The starting design is a 68-residue minibinder that lays its strands against the strands and loops of its target, a C2 NT-type domain-containing protein from Aphanomyces.

Target: MWRKADSAVVFDVHVTVHACSNIPHSHGRVFGVWKFTGRRGLSSMERVGKDHNVVWAPPWRISLPSIEFPLTNQVMASQSVRFSIRQEKNNSTNGYTRLGVVVVDLAEYVGGEETSRRFLLDKSRVNCTLHMTIASTQRQGDVLFKRRESNQAPLVSSQCSLWSHDEISRSSRTSSDETVVEETPTTT

Starting design: MERAWVINVIDMGDYFLLWTITEEEDIYHAKIARKDQKYRVKDEVLIEPDPKPGSKEILKVELLRPAQ

Computed backbone of the complex, before any changes:
């Protein structure tokens, strides 16, 4: 069986979590758990403000060194980090609830400029968001690769599209030769 | 026994209330006698959850790895 993933690119990835916004209840404290493969870690607990926001001060930093992204037809495989955000119920003696979850596919972000975004929490009944900055530095691999695009698979126009989903996994490329300049965005 | 991290330790006066989160992200708590309190936030522990349906209590807790 032939594996196109014999080539790969390697990045050091740094995720900085700044704040969680639009939290339904402005009581108690919030903490987060991140998970990647067999690794995980916890944030500090931070109090929810009267403005319904929580700010990590200092920011919650997650370092993911030497993350390998196998290549198939110059497209990086997915590498996802999961963030789960929890909030105290009124006070810490009453337990915790899940505020929501963010899953970040690092393959969408590495190899480009430092990106700072607000991510909508899944399983949240409101537009609660997690503000994160994602930065990367390429350590190994060819400079000819494509970041994963946001999923475009929804060309489902009718029931007549009875395709096998296998063909969608080979998704067409929009650009194959866009070269990523090897550059460390060290702006401190 | 399940692996978990200590997320909070609360002094209730007569005892300490220990909150933990497991690998499966379930949250369980235990009452710790004051004389037995040695747990700190981010300690790794092994816990035996109460099998009673709906219970979030811990029957046993052991320190696995102290926090740095």
């Amino acid at each position: 069986m032939w594996r196109k993933a014999d080539s790969a690119v390697v990045f050091d990835v740094h995720v900085t979590v700044h704040a969680c916004s639009n939290i339904p209840h402005s009581h108690g404290r919030v903490f987060g758990v991140w998970k990647f493969t067999g690794r995980r870690g916890l944030s500090s607990m931070e109090r929810v403000g009267k403005d319904h926001n929580v700010v990590w001060a200092p920011p919650w930093r997650i370092s993911l060194p030497s993350i390998e992204f196998p290549l198939t037809n110059q497209v990086m495989a997915s590498q996802s980090v999961r963030f789960s955000i929890r909030q105290e119920k009124n006070n810490s003696t009453n337990g915790y609830t899940r505020l929501g979850v963010v899953v970040v596919d690092l393959a969408e972000y590495v190899g480009g400029e430092e990106t700072s975004r607000r991510f909508l929490l899944d399983k949240s009944r409101v537009n609660c968001t997690l503000h994160m900055t994602i930065a990367s530095t390429q350590r190994q691999g060819d400079v000819l690769f494509k970041r994963r695009e946001s999923n475009q698979a929804p060309l489902v126009s009718s029931q007549c599209s009875l395709w096998s989903h296998d063909e969608i996994s080979r998704s067409s490329r929009t650009s194959s030769d866009e070269t990523v300049v090897e550059e460390t965005p060290t702006t401190t | 026994m399940e692996r978990a991290w200590v997320i909070n330790v609360i002094d209730m006066g007569d005892y300490f209330l220990l909150w933990t989160i497991t690998e499966e992200e379930d949250i369980y708590h235990a009452k710790i006698a004051r004389k037995d309190q040695k747990y700190r936030v981010k300690d790794e522990v092994l816990i035996e959850p109460d099998p009673k349906p709906g219970s979030k209590e811990i029957l046993k807790v052991e320190l696995l790895r102290p926090a740095q």

Binder Trp5 rests on target Arg40 and Leu42, while binder Ile7, Asn8, Trp19 and Ile27 gather around target Tyr96. Binder Glu25 pairs with target Lys35, Arg82 and Arg86. All structures and changes in binding here come from computation, not measurement.

## Design 1: p.Trp5Ala

Could p.Trp5Ala weaken the interaction with the target?

Result: Unlikely; it is predicted to strengthen it.

In the binder's first strand, alanine keeps contact with target Leu42 but releases target Arg40. That arginine trades its salt bridge with binder Glu23 for one with Glu44 and gains a backbone hydrogen bond from binder Ile21. The bulky indole may have obstructed this arrangement. This design becomes the parent sequence, the base for further mutations.

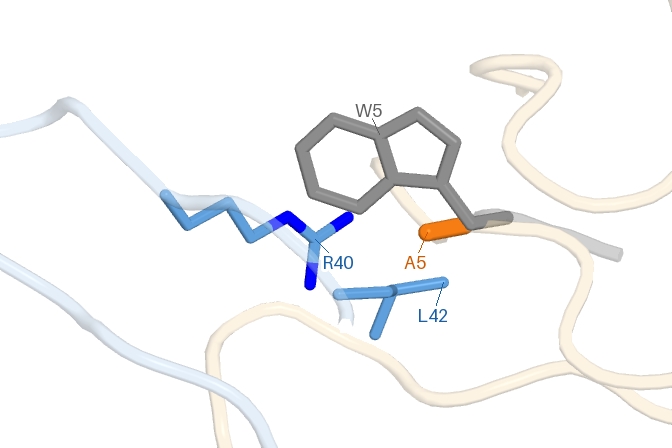
The p.Trp5Ala site, with the old side chain gray, the new one orange, and target Arg40 and Leu42 blue. Dashes in these pictures mark polar contacts in a single prediction; the text counts only contacts that most of the models share.

## Design 2: p.Ala5Leu + p.Tyr28Phe

Is p.Ala5Leu + p.Tyr28Phe an upgrade?

Result: Yes, a predicted upgrade.

Leu5 spans target Arg40, Gly41 and Leu42, and binder Asn8 now meets target Met45. Binder position 28, in the third strand, makes no lasting contact either way. Leucine's reach is the likelier cause, though this design cannot separate the mutations. Both enter the parent sequence.

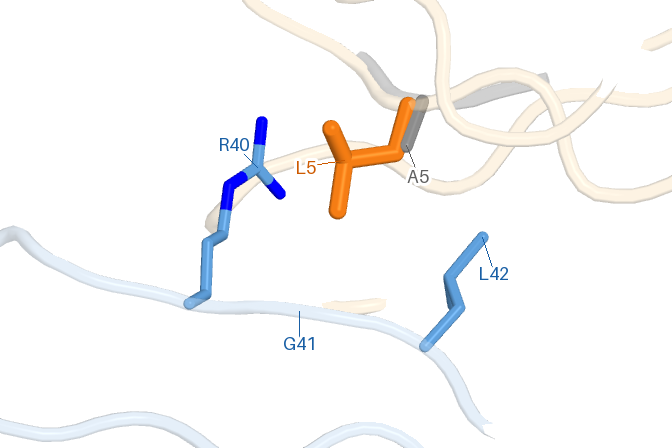
The p.Ala5Leu site beside target Arg40, Gly41 and Leu42.

## Design 3: p.Ile27Tyr + p.Lys42Ser

Does p.Ile27Tyr + p.Lys42Ser weaken the interaction between binder and target?

Result: Yes, the modelled interaction weakens greatly.

Tyr27 still touches target Tyr96 and adds a hydrogen bond to target Arg86, but binder Glu25 loses its hydrogen bonds to target Ser84 and Arg86. In the fourth strand, Ser42 hardly reaches target Leu42, where lysine rested. Either mutation could be responsible, and neither is kept.

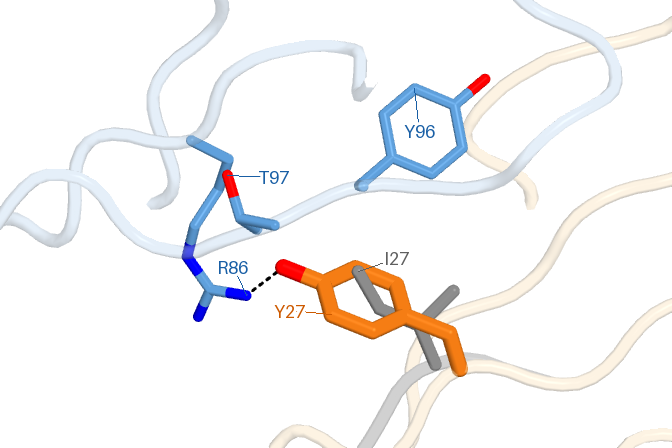
The p.Ile27Tyr site with target Arg86, Tyr96 and Thr97.

## Design 4: p.Asp43Ser

Does p.Asp43Ser bring stronger binding than the parent sequence has?

Result: No; predicted binding roughly matches it.

Neither side chain at this fourth-strand position steadily engages the target, which probably explains why removing the charge matters so little. The parent sequence keeps Asp43.

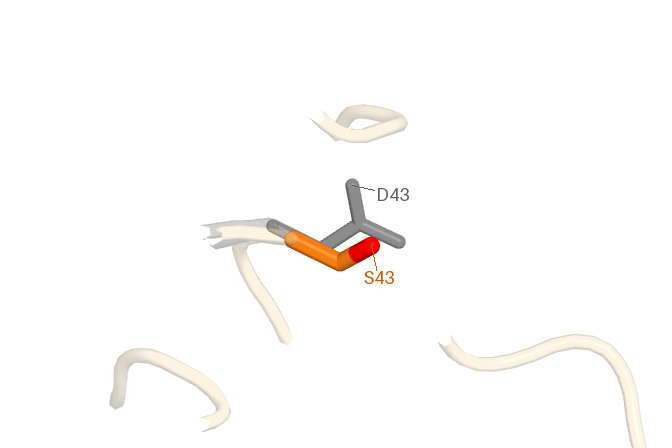
The p.Asp43Ser site, with no target residue near enough to draw.

## Design 5: p.Glu25Thr

Is p.Glu25Thr an improvement or a regression in binding?

Result: A large predicted regression.

From the third strand, Glu25 forms salt bridges with target Arg82 and Arg86 and hydrogen bonds with Ser84 and Arg86. Short, neutral threonine only grazes Arg86. The binder shifts, parting its Ile7 from target Tyr96 and its Asn8 from target Met45. The carboxylate appears to anchor the binder on this basic patch, and Glu25 stays.

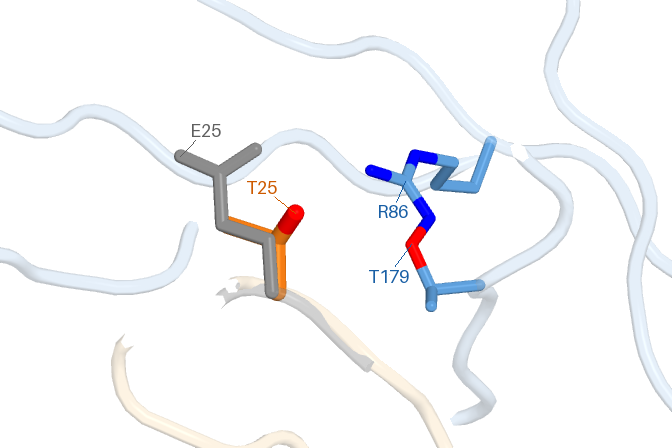
The p.Glu25Thr site with target Arg86 and Thr179, the old binder overlaid on the new pose.

## Design 6: p.Arg3Gln

Is p.Arg3Gln predicted to strengthen or weaken binding?

Result: Neither; predicted binding stays about the same.

Both residues at this first-strand position merely brush target Arg40. Removing a positive charge near an arginine could ease repulsion, but the contact seems too marginal to matter. The mutation is not carried forward.

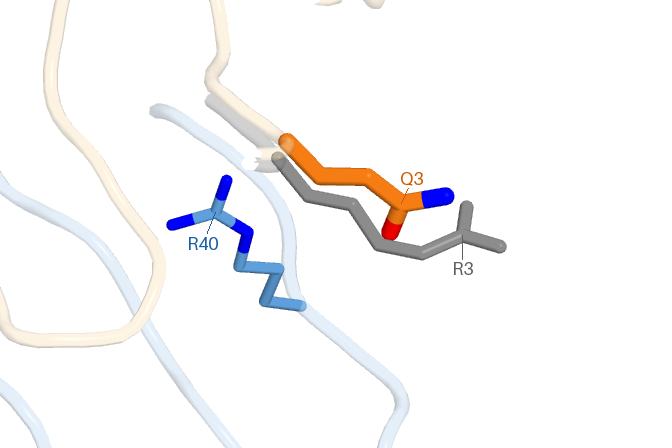
The p.Arg3Gln site near target Arg40.

## Design 7: p.Leu5Val

Could p.Leu5Val weaken the interaction?

Result: Yes, it is expected to weaken it sharply.

Valine retains target Arg40 and Leu42 but misses Gly41. Binder Asn8 also leaves target Met45, and binder Glu23 leaves target Arg40. Being hydrophobic is apparently not enough: a shorter side chain, branched next to the backbone, may fill this site poorly. Leu5 remains.

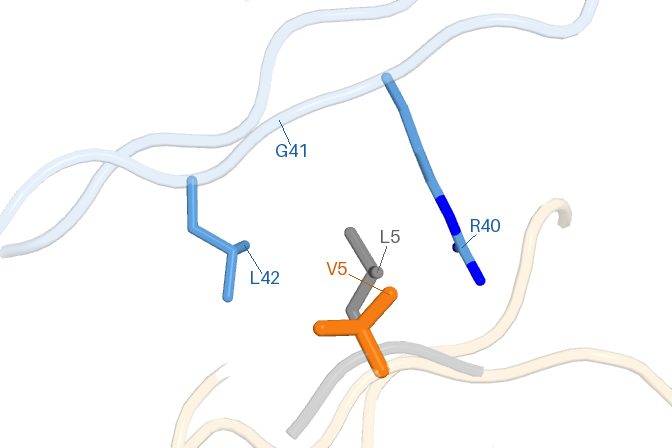
The p.Leu5Val site with target Arg40, Gly41 and Leu42.

## Design 8: p.Trp19Gln + p.Ile27Thr

Is p.Trp19Gln + p.Ile27Thr an upgrade?

Result: No, a steep predicted downgrade.

Trp19, in the second strand, lies across target Asn94, Gly95 and Tyr96. Glutamine preserves its hydrogen bond to the target Ser92 backbone and adds one to Tyr96, yet covers only Tyr96. Thr27 loses isoleucine's contact with that tyrosine, and binder Ile7 and Asn8 lose target Leu42 and Met45, respectively. Lost nonpolar surface probably outweighs the new bond, though each mutation's share is unknown. Both are dropped.

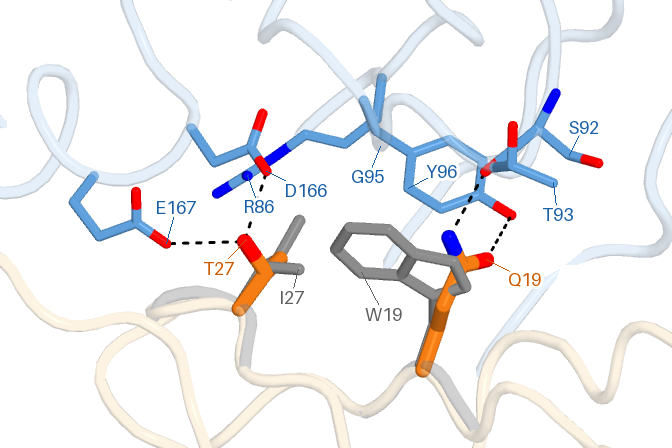
The p.Trp19Gln + p.Ile27Thr sites with target residues including Arg86, Ser92, Gly95 and Tyr96, the old binder overlaid on the new pose.

## Design 9: p.Asn8Leu

Does p.Asn8Leu weaken the interaction?

Result: Yes, the computed interaction is far weaker.

Asn8, in the first strand, hydrogen-bonds to target Tyr96 and leans on target Met45. Leucine is similar in size, but its side chain cannot make that bond. This is a plausible cause only, since the variant cannot be placed reliably on the target. Asn8 is retained.

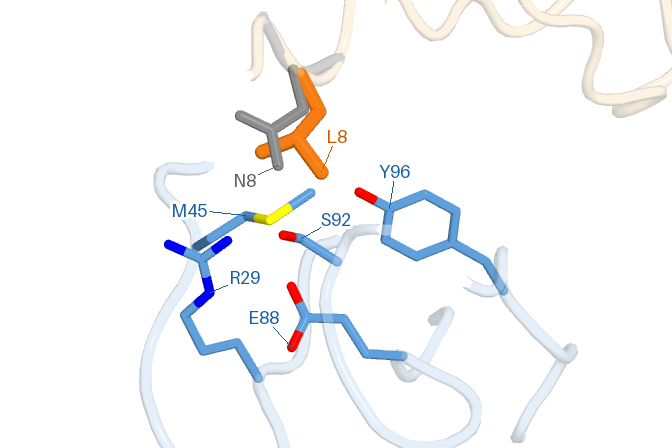
The p.Asn8Leu variant laid onto the earlier pose, with target Arg29, Met45, Glu88, Ser92 and Tyr96.

## Design 10: p.Ile10Val

Does p.Ile10Val bring about stronger binding than that of the parent sequence?

Result: Yes, stronger binding is predicted.

Ile10, in the first strand, touches target loop residues Ser92 and Thr93; valine, one carbon smaller, touches only Ser92. The contacts do not explain the gain. Val10 joins the parent sequence.

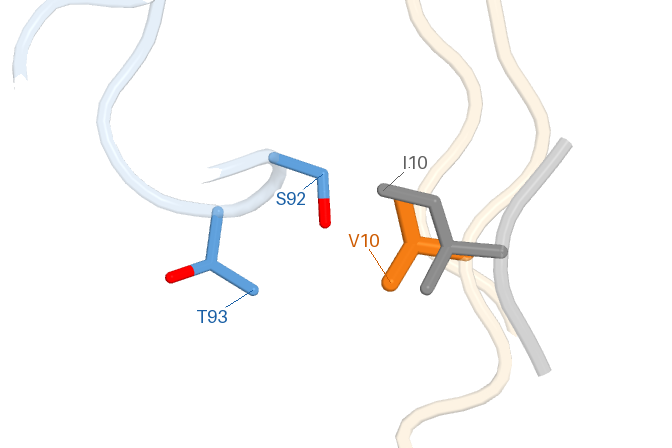
The p.Ile10Val site beside target Ser92 and Thr93.

## Design 11: p.Leu5Trp

Is p.Leu5Trp an improvement or a regression over the parent sequence?

Result: A large regression in modelled binding.

Tryptophan contacts target Arg40 and Leu42 as leucine does, but binder Ile21 and Thr22 lose their backbone hydrogen bonds to Arg40. As in the first design, bulk here seems to interfere with neighbouring bonds. The parent sequence keeps leucine.

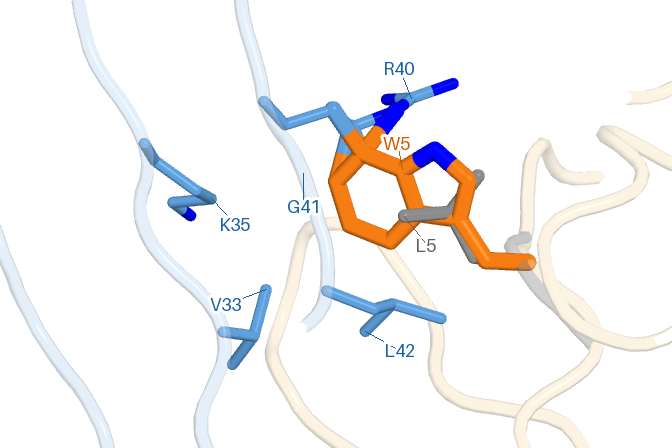
The p.Leu5Trp site with target Val33, Lys35, Arg40, Gly41 and Leu42, the old binder overlaid on the new pose.

## Design 12: p.Thr22His

Is p.Thr22His predicted to strengthen or weaken binding?

Result: It is predicted to weaken it greatly.

Thr22, in the second strand, bonds to target Arg40 through its backbone, whereas His22 holds no stable contact. The binder shifts: its Ile21 and Glu23 lose backbone bonds to target Arg40 and Lys35, respectively, and Glu23 slips off Arg40. Threonine favors extended strands, so it may hold this stretch in shape for bonding. Thr22 stays.

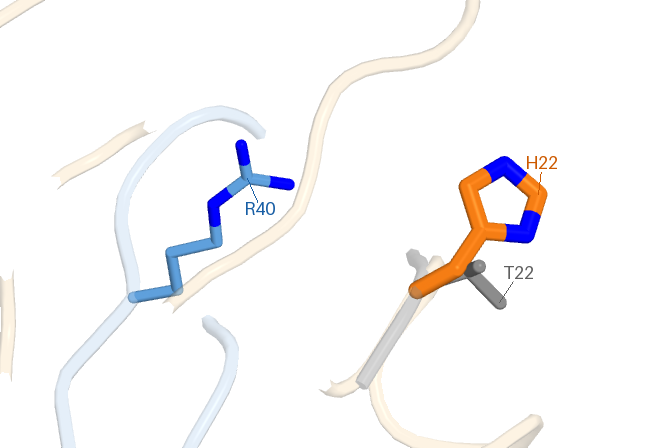
The p.Thr22His site with target Arg40.

## Design 13: p.Leu17Asp

Could p.Leu17Asp weaken the interaction?

Result: Yes, a weaker interaction is predicted.

Leu17, in the second strand, sits against target Thr93, a contact aspartate gives up. Binder Val10 also loses target Ser92, and binder Glu25 loses a salt bridge it makes to target Arg98 in the parent sequence. A short, charged group probably cannot replace leucine's nonpolar packing. The mutation is discarded.

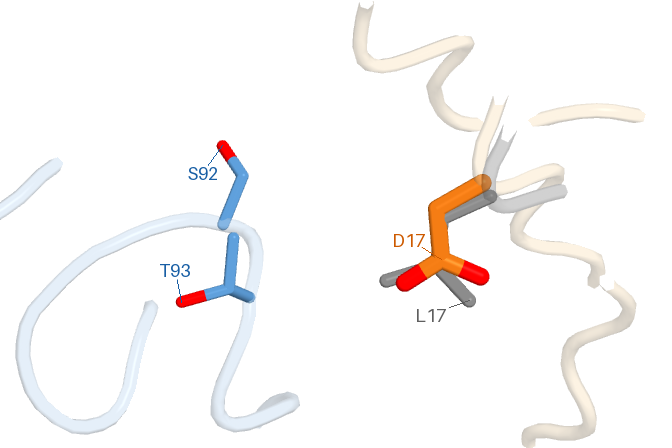
The p.Leu17Asp site near target Ser92 and Thr93.

## Design 14: p.Glu23Leu

Is p.Glu23Leu an upgrade?

Result: No, a predicted downgrade.

In this binder loop, both residues form a backbone hydrogen bond to target Lys35 and lie against target Arg40, so the contacts alone give no explanation. Glutamate's charge may suit these basic neighbours even without a steady salt bridge. Glu23 remains.

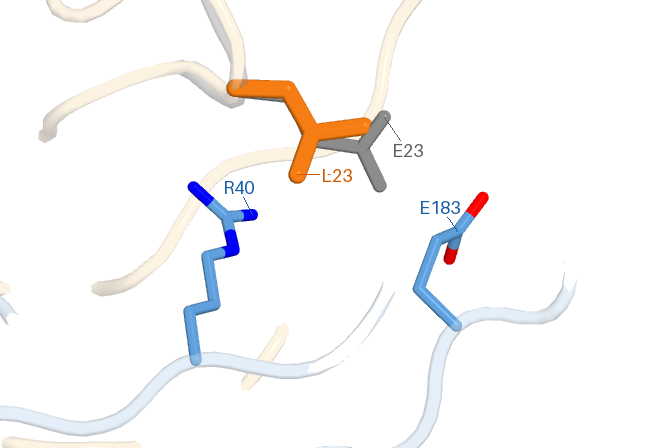
The p.Glu23Leu site with target Arg40 and Glu183, the old binder overlaid on the new pose.

## Design 15: p.Leu5Val + p.Lys42Arg

Does p.Leu5Val + p.Lys42Arg weaken the interaction?

Result: Yes, the modelled interaction weakens.

Val5 still meets target Arg40 and Leu42. Binder Arg42 exchanges lysine's packing on Leu42 for hydrogen bonds to the backbone of target Leu42 and Ser43, while binder Glu25 loses target Arg98. Valine is the likelier culprit, having fared badly alone. Arginine may soften the loss, but the parent sequence has since changed, so that is uncertain. Neither is kept.

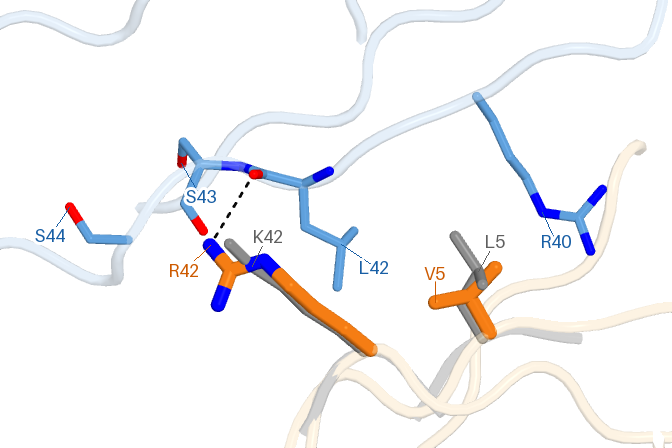
The p.Leu5Val + p.Lys42Arg sites with target Arg40, Leu42, Ser43 and Ser44.

## Design 16: p.Leu17Tyr

Does p.Leu17Tyr bring about stronger binding?

Result: No, predicted binding weakens.

Tyrosine maintains leucine's contact with target Thr93, yet binder Glu25 again loses its salt bridge to target Arg98. Since aspartate does likewise, leucine's size and shape may help seat the wider interface. The parent sequence is unchanged.

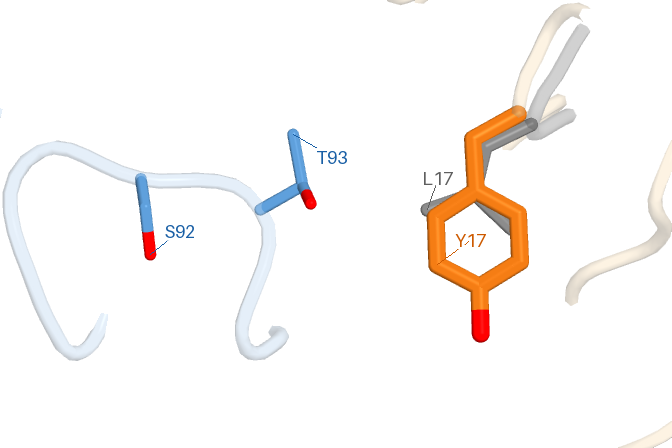
The p.Leu17Tyr site beside target Ser92 and Thr93.

## What the target wants

The best overall is design 10, which differs from the start by p.Trp5Leu + p.Ile10Val + p.Tyr28Phe. It is predicted to bind far better than the starting design, with a confidently modelled interface.

Final design: MERALVINVVDMGDYFLLWTITEEEDIFHAKIARKDQKYRVKDEVLIEPDPKPGSKEILKVELLRPAQ

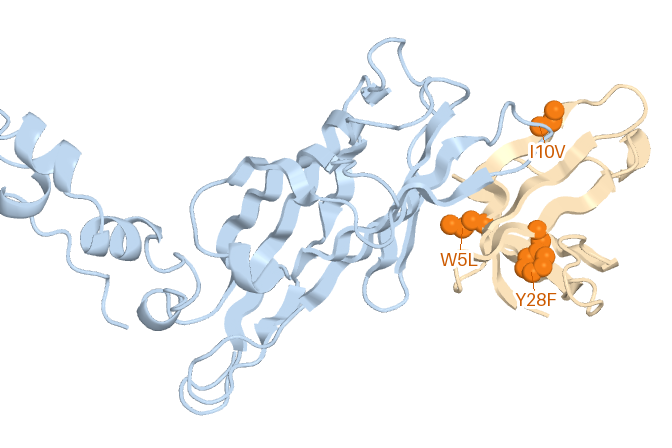
The whole final complex, with the target pale blue, the binder pale orange, and side chains that differ from the start as orange spheres.

Around target Arg40 and Leu42, the predictions favor a medium-sized hydrophobic residue at binder position 5, with leucine ahead of both valine and tryptophan. They also favor intact backbone hydrogen bonds from binder residues 21 to 23, with threonine at 22 and glutamate at 23. Facing target Arg82, Arg86 and Arg98, they favor the long, acidic Glu25.

Around target Tyr96 and the loop before it, the favored binder offers a hydrogen bond from Asn8, compact valine at 10 and leucine at 17. The broad ring of Trp19, nonpolar Ile27 and the packing of Lys42 on target Leu42 also look worth keeping, though that evidence comes from paired mutations. Binder positions 3 and 43 tolerate the substitutions tried.

The predictions argue against removing the charge at binder positions 23 or 25, placing aspartate or tyrosine at 17, and giving up existing packing for a new hydrogen bond.